Designing a minibinder against a response regulatory domain

The binder covers a surface where loops and helices of the target meet, a largely nonpolar patch bordered by polar and charged side chains. The target is a response regulatory domain-containing protein from unclassified Candidatus Omnitrophota, and the 66-residue binder faces it with two helices and the loop between them. All structures and outcomes here are computed rather than measured, so real binding may differ.

Target sequence: MKAKILIIDDSADFRAQVKEYFKMHDLDVETFEAGTAEMGVAKASCVRPDIVLMDIHLPHGNGLEATKYIKEENPDCDVIVLTMLDVEVFRQAAQNAAVTDFIGKSEIYERLLPSVERCLRTVKNKK

Starting binder: VNYAEIDPAAMTDDELWAELDRYLARLEEFGPGPIEADLPTEEDRAVYRVSNRIMAQLIANWAAEQ

Substitutions are always in the binder. Each variant is compared with the parent, the best design so far.

1. Problem: L24, in the binder's first helix, rests against target H57, M84 and L85. I59, in the second, meets target I56, L64, F90, A93 and A94. Do L24E and I59L improve predicted binding, or are they a liability? Solution: They are a liability, and the parent stays. E24 hydrogen-bonds to target H57 but leaves L85, while L59 loses target I56 and A94. One polar bond probably cannot repay the lost nonpolar contact.

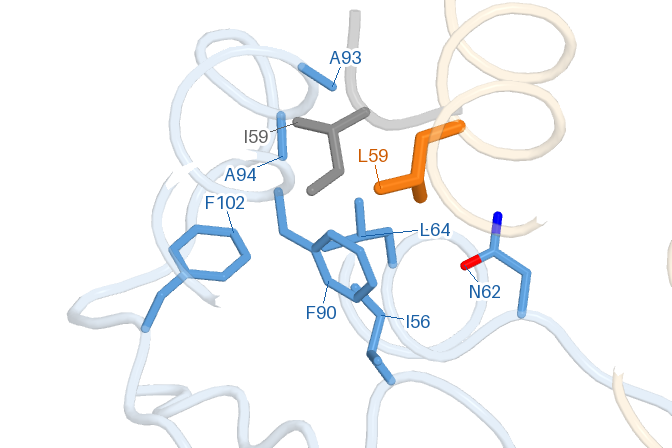
I59L near target I56, L64 and F90, with the old side chain gray, the new one orange and target residues blue. Dashes in these pictures mark polar contacts in a single prediction; some don't hold up in repeat predictions, and the text doesn't count them.

2. Problem: Binder D21 hydrogen-bonds to target H57. Binder E28 and loop residue P34 touch target M84, with E28 also near the like-charged target D10. Do D21L, E28N and P34W reduce the predicted hold? Solution: Yes, the hold is reduced. The complex cannot be placed reliably, so its contacts offer no explanation, though leucine cannot make the hydrogen bond that D21 does.

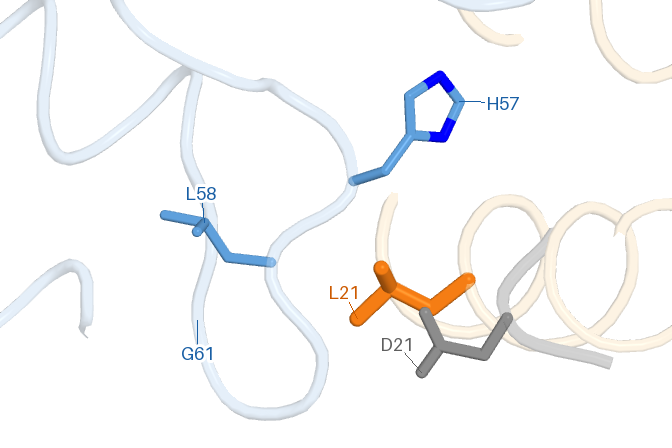
D21L beside target H57, L58 and G61.

3. Problem: Binder L24 lies against target H57, M84 and L85. N52, in the second helix, touches target L85 and V89 and hydrogen-bonds to the D86 backbone. Does the L24A, N52D variant hold on more tightly? Solution: Seemingly not; its predicted grip loosens. A24 hardly reaches the target, and D52 puts a negative charge near target D86. Lost packing and repulsion may both contribute.

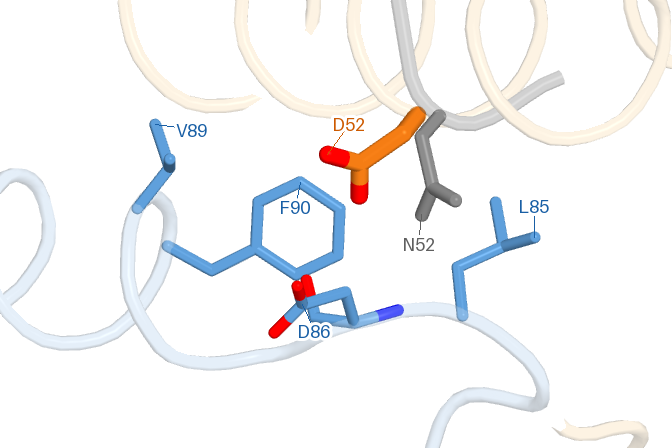
N52D beside target L85, D86 and V89.

4. Problem: Binder N52 sits at target L85, D86 and V89, and binder I59 in the nonpolar patch around target F90. Indicate whether N52S with I59V raises, lowers or preserves predicted binding. Solution: The pair raises it and enters the parent. S52 keeps only target V89, while V59 trades target I56 and L64 for F102. Binder W62 gains target V99 and a hydrogen bond to the L64 backbone. Smaller side chains may let the helix settle better, though neither can be credited alone.

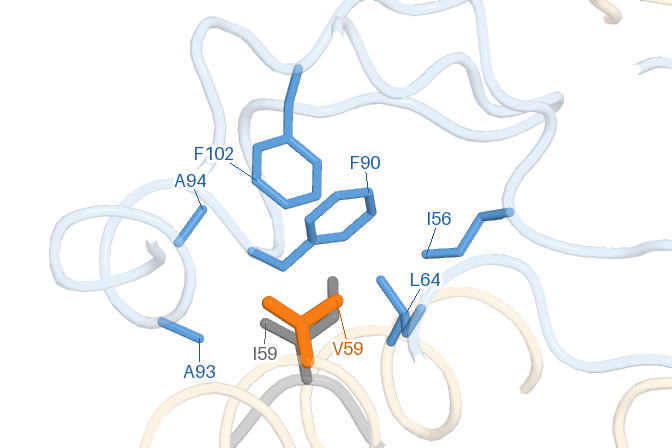
I59V among target F90, A93, A94 and F102.

5. Problem: Binder L20 and L24 both lean on target H57, L24 also reaching M84 and L85. Binder loop residue G33 only grazes target M84, K105 and S106. Is predicted binding worse or better with L20A, L24M and G33Y? Solution: Worse. M24 keeps leucine's partners, and Y33 meets target F14, K105 and S106 and hydrogen-bonds to Q17. However, A20 scarcely reaches target H57, and binder D21 stops packing against it. Uncovering the histidine may outweigh the gains.

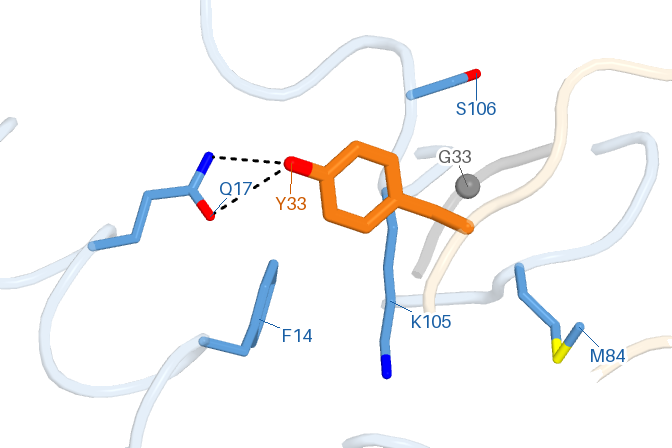
G33Y near target F14, Q17, K105 and S106.

6. Problem: Binder L20 covers target H57, G33 makes only glancing contact, and A56, in the second helix, touches target F90. Do L20A, G33Y and A56G weaken the interaction? Solution: Yes, they are predicted to weaken it. Y33 reaches target F14, K105 and S106, but A20 and G56 make little contact, and binder S52 loses target V89. Thinner cover over target H57 is again a suspect.

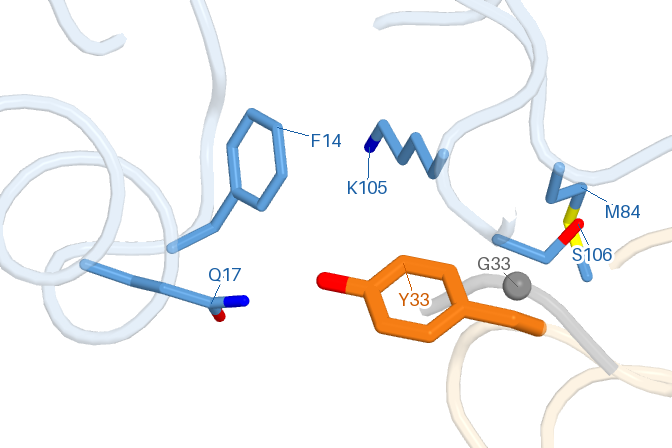
G33Y beside target F14, K105 and S106.

7. Problem: Binder E28 starts out against target M84 and near D10, and binder loop residue I35 brushes target S106. Do E28R and I35E improve binding, or are they a liability? Solution: They are a predicted liability. R28 hydrogen-bonds to target H57, and E35 to target S106. These contacts do not explain the decline, although exposed hydrogen bonds often gain little over bonds to water.

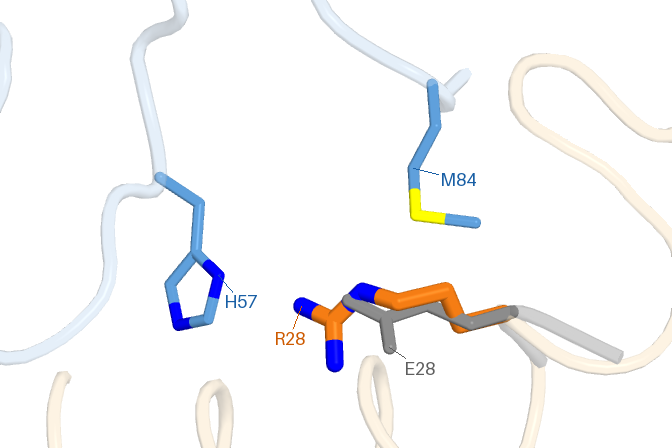
E28R near target H57 and M84.

8. Problem: Binder G33 skims target M84, K105 and S106, and binder A56 rests on target F90. Do G33Y and A56W reduce the predicted hold? Solution: Yes, it is reduced. Y33 lies against target K105 and S106, and W56 against F90 and A93. Binder S52 loses target V89 and binder V59 loses A93, suggesting that the bulky tryptophan crowds its neighbours off the surface.

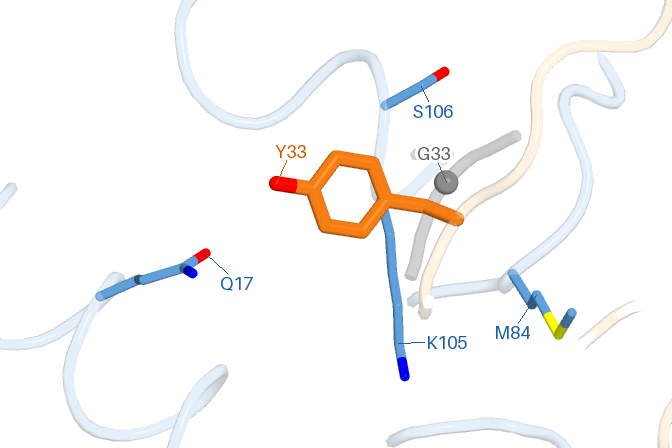
G33Y near target Q17, K105 and S106.

9. Problem: Binder L24 spans target H57, M84 and L85, binder P34 touches M84, and binder A56 touches F90. Does the L24M, P34M, A56G variant hold on more tightly? Solution: Seemingly yes, by prediction, and it becomes the parent. Both methionines keep their predecessors' partners, while G56 barely meets the target. Binder S52 gains a hydrogen bond to the target D86 backbone, binder Y48 gains packing on D86, and binder P32 reaches target K105. Flexible methionines and less bulk at 56 may together allow a closer fit.

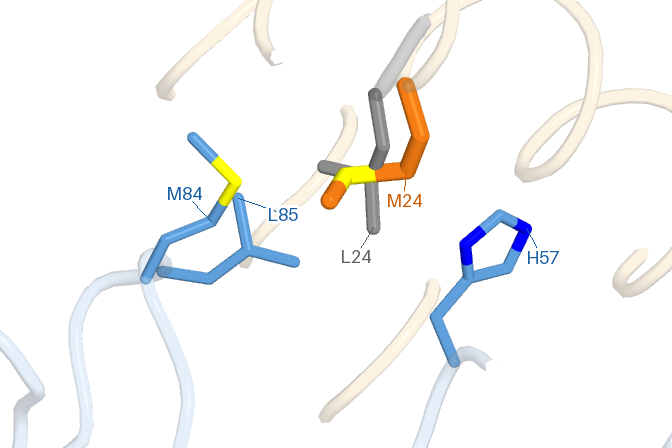
L24M against target H57, M84 and L85.

10. Problem: Binder W17, in the first helix, covers target H57 and N62, and G33 grazes target K105 and S106. Binder Y48, in the second helix, lies on target L85 and D86 and hydrogen-bonds to the D86 backbone. Indicate whether W17N, G33D and Y48N raise, lower or preserve predicted binding. Solution: They lower it sharply. N17 offers just a hydrogen bond to target N62, while D33 and N48 hardly make contact. Losing two broad aromatic surfaces is the likely cause.

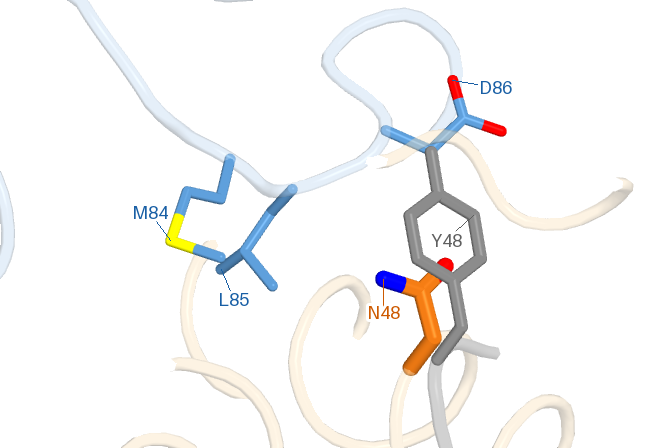
Y48N beside target M84, L85 and D86.

11. Problem: Binder V59 meets target L64, F90, A94 and F102. Binder W62, a turn further along, covers target L64, T67, A97 and V99 and hydrogen-bonds to the L64 backbone. Is predicted binding worse or better with V59I and W62A? Solution: Worse. I59 merely swaps target A94 for A93, whereas A62 keeps only a faint touch on L64. The missing indole, which supplies both packing and a hydrogen-bond donor, probably matters more.

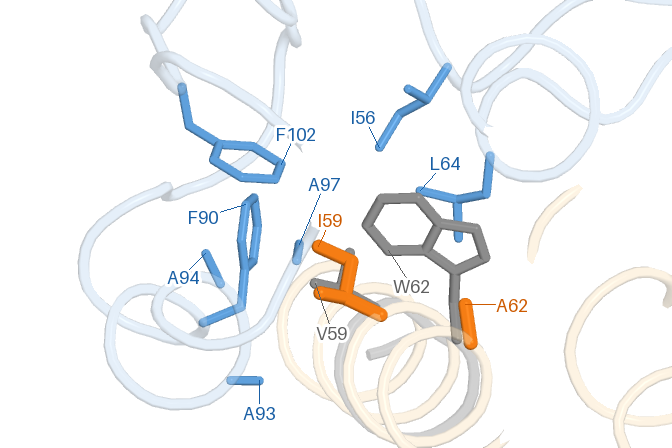
V59I and W62A near target L64, F90, A97 and F102.

12. Problem: Binder D21 hydrogen-bonds to target H57, and binder Y48 to the backbone of target D86. Do D21E and Y48H weaken the interaction? Solution: Yes, the modelled interaction weakens. E21 keeps its bond and packs against target H57, but binder W17 loses that residue. H48 still touches target L85 and D86 but bonds to the M84 backbone instead, and binder M34 loses M84. Even similar side chains may unsettle their neighbours through a change in reach.

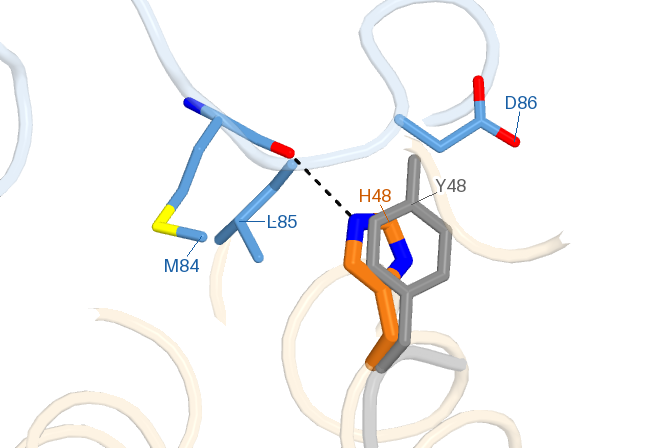
Y48H beside target M84, L85 and D86.

13. Problem: Binder M24 contacts target H57, M84 and L85. Binder S52 touches target D86 and V89 and hydrogen-bonds to the D86 backbone. Do the reversions M24L and S52N improve predicted binding, or are they a liability? Solution: They are a serious liability. L24 keeps the same partners, and N52 keeps the bond but trades target V89 for L85. Binder Y48, V59 and W62 each lose some packing, hinting that the larger asparagine shifts the second helix.

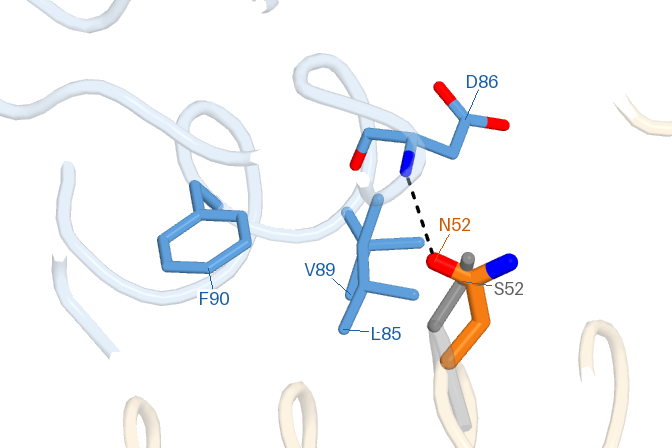
S52N among target L85, D86 and V89.

14. Problem: Binder E29, in the first helix, has no consistent target partner, and binder G33 only brushes target K105 and S106. Do E29Q and G33Y reduce the predicted hold? Solution: No, the hold becomes firmer, and both are carried forward. Q29 makes no lasting contact either, while Y33 lies against target F14 and Q17 and hydrogen-bonds to Q17. The tyrosine plausibly extends the interface, and its earlier losses may reflect the accompanying L20A or A56W. Removing the charge at 29 could also help.

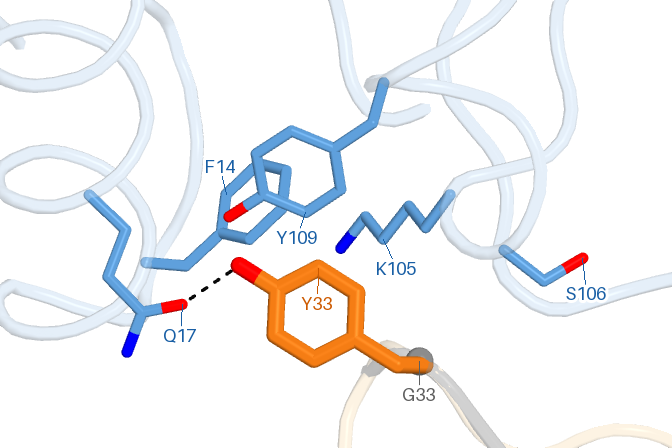
G33Y near target F14, Q17 and Y109.

15. Problem: In the binder's second helix, S51 touches target L85 and R53 grazes target V89. Does the S51D, R53K variant hold on more tightly? Solution: Seemingly not; its predicted grip loosens greatly. Both new residues keep the old contacts, and binder S52 loses target V89. So small a change does not explain the drop, though a carboxylate against leucine may be costly to strip of water.

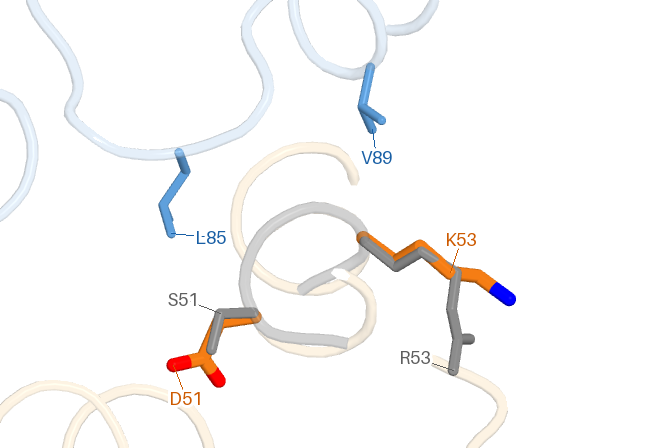
S51D and R53K beside target L85 and V89.

16. Problem: Binder G56 scarcely meets target F90, and binder V59 contacts target L64, F90, A94 and F102. Indicate whether G56A with V59I raises, lowers or preserves predicted binding. Solution: The pair roughly preserves it, and the parent stays. A56 rests on target V89 and F90, and I59 gains I56 and A93 while losing A94. The patch appears to tolerate these slightly larger side chains without rewarding them.

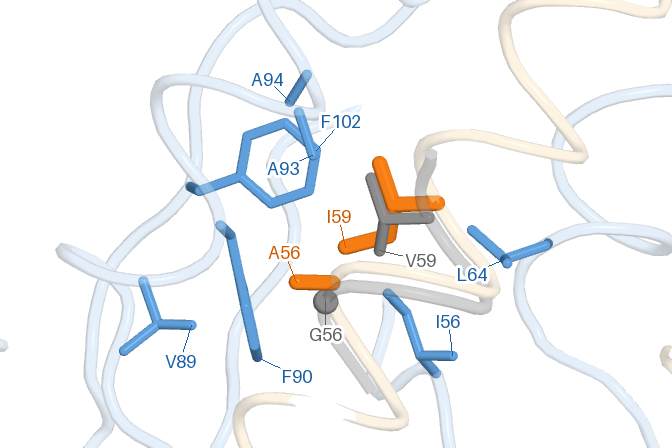
V59I and G56A near target I56, V89, F90 and F102.

The best design is variant 14, carrying L24M, E29Q, G33Y, P34M, N52S, A56G and I59V. It has a confidently modelled interface and is predicted to bind far better than the starting binder.

Final binder: VNYAEIDPAAMTDDELWAELDRYMARLEQFGPYMIEADLPTEEDRAVYRVSSRIMGQLVANWAAEQ

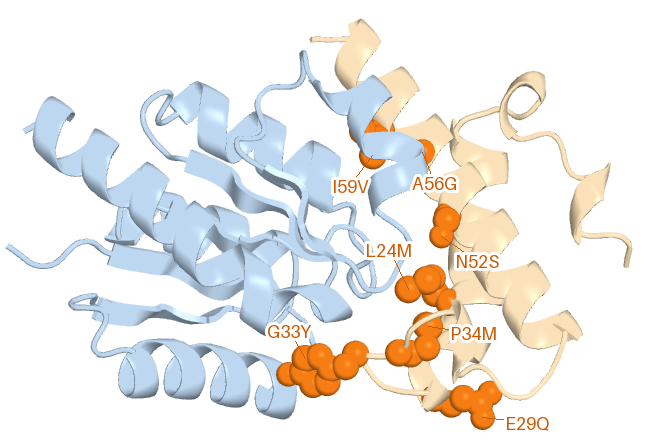
The final complex, with the target pale blue, the binder pale orange and side chains that differ from the start as orange spheres.

What does this target want? Since substitutions come in groups, preferences at single positions are inferences. Around target H57, the predictions favor a nonpolar cover from binder W17, L20 and M24, plus a hydrogen bond from D21. At target L85 and D86 they favor binder Y48 and small, uncharged serines at 51 and 52, with Y48 and S52 bonding to the target backbone. The patch around target L64 and F90 suits binder M55, glycine or alanine at 56, valine or isoleucine at 59, and W62. In the loop, binder P32 and Y33 cover target F14, with the tyrosine also bonding to target Q17.

The predictions disfavor shrinking the binder's aromatic anchors or L20, adding bulk at 56, and placing acidic side chains at 24, 51 or 52, beside target L85 and D86. They also suggest that an extra hydrogen bond seldom pays when nearby packing is lost.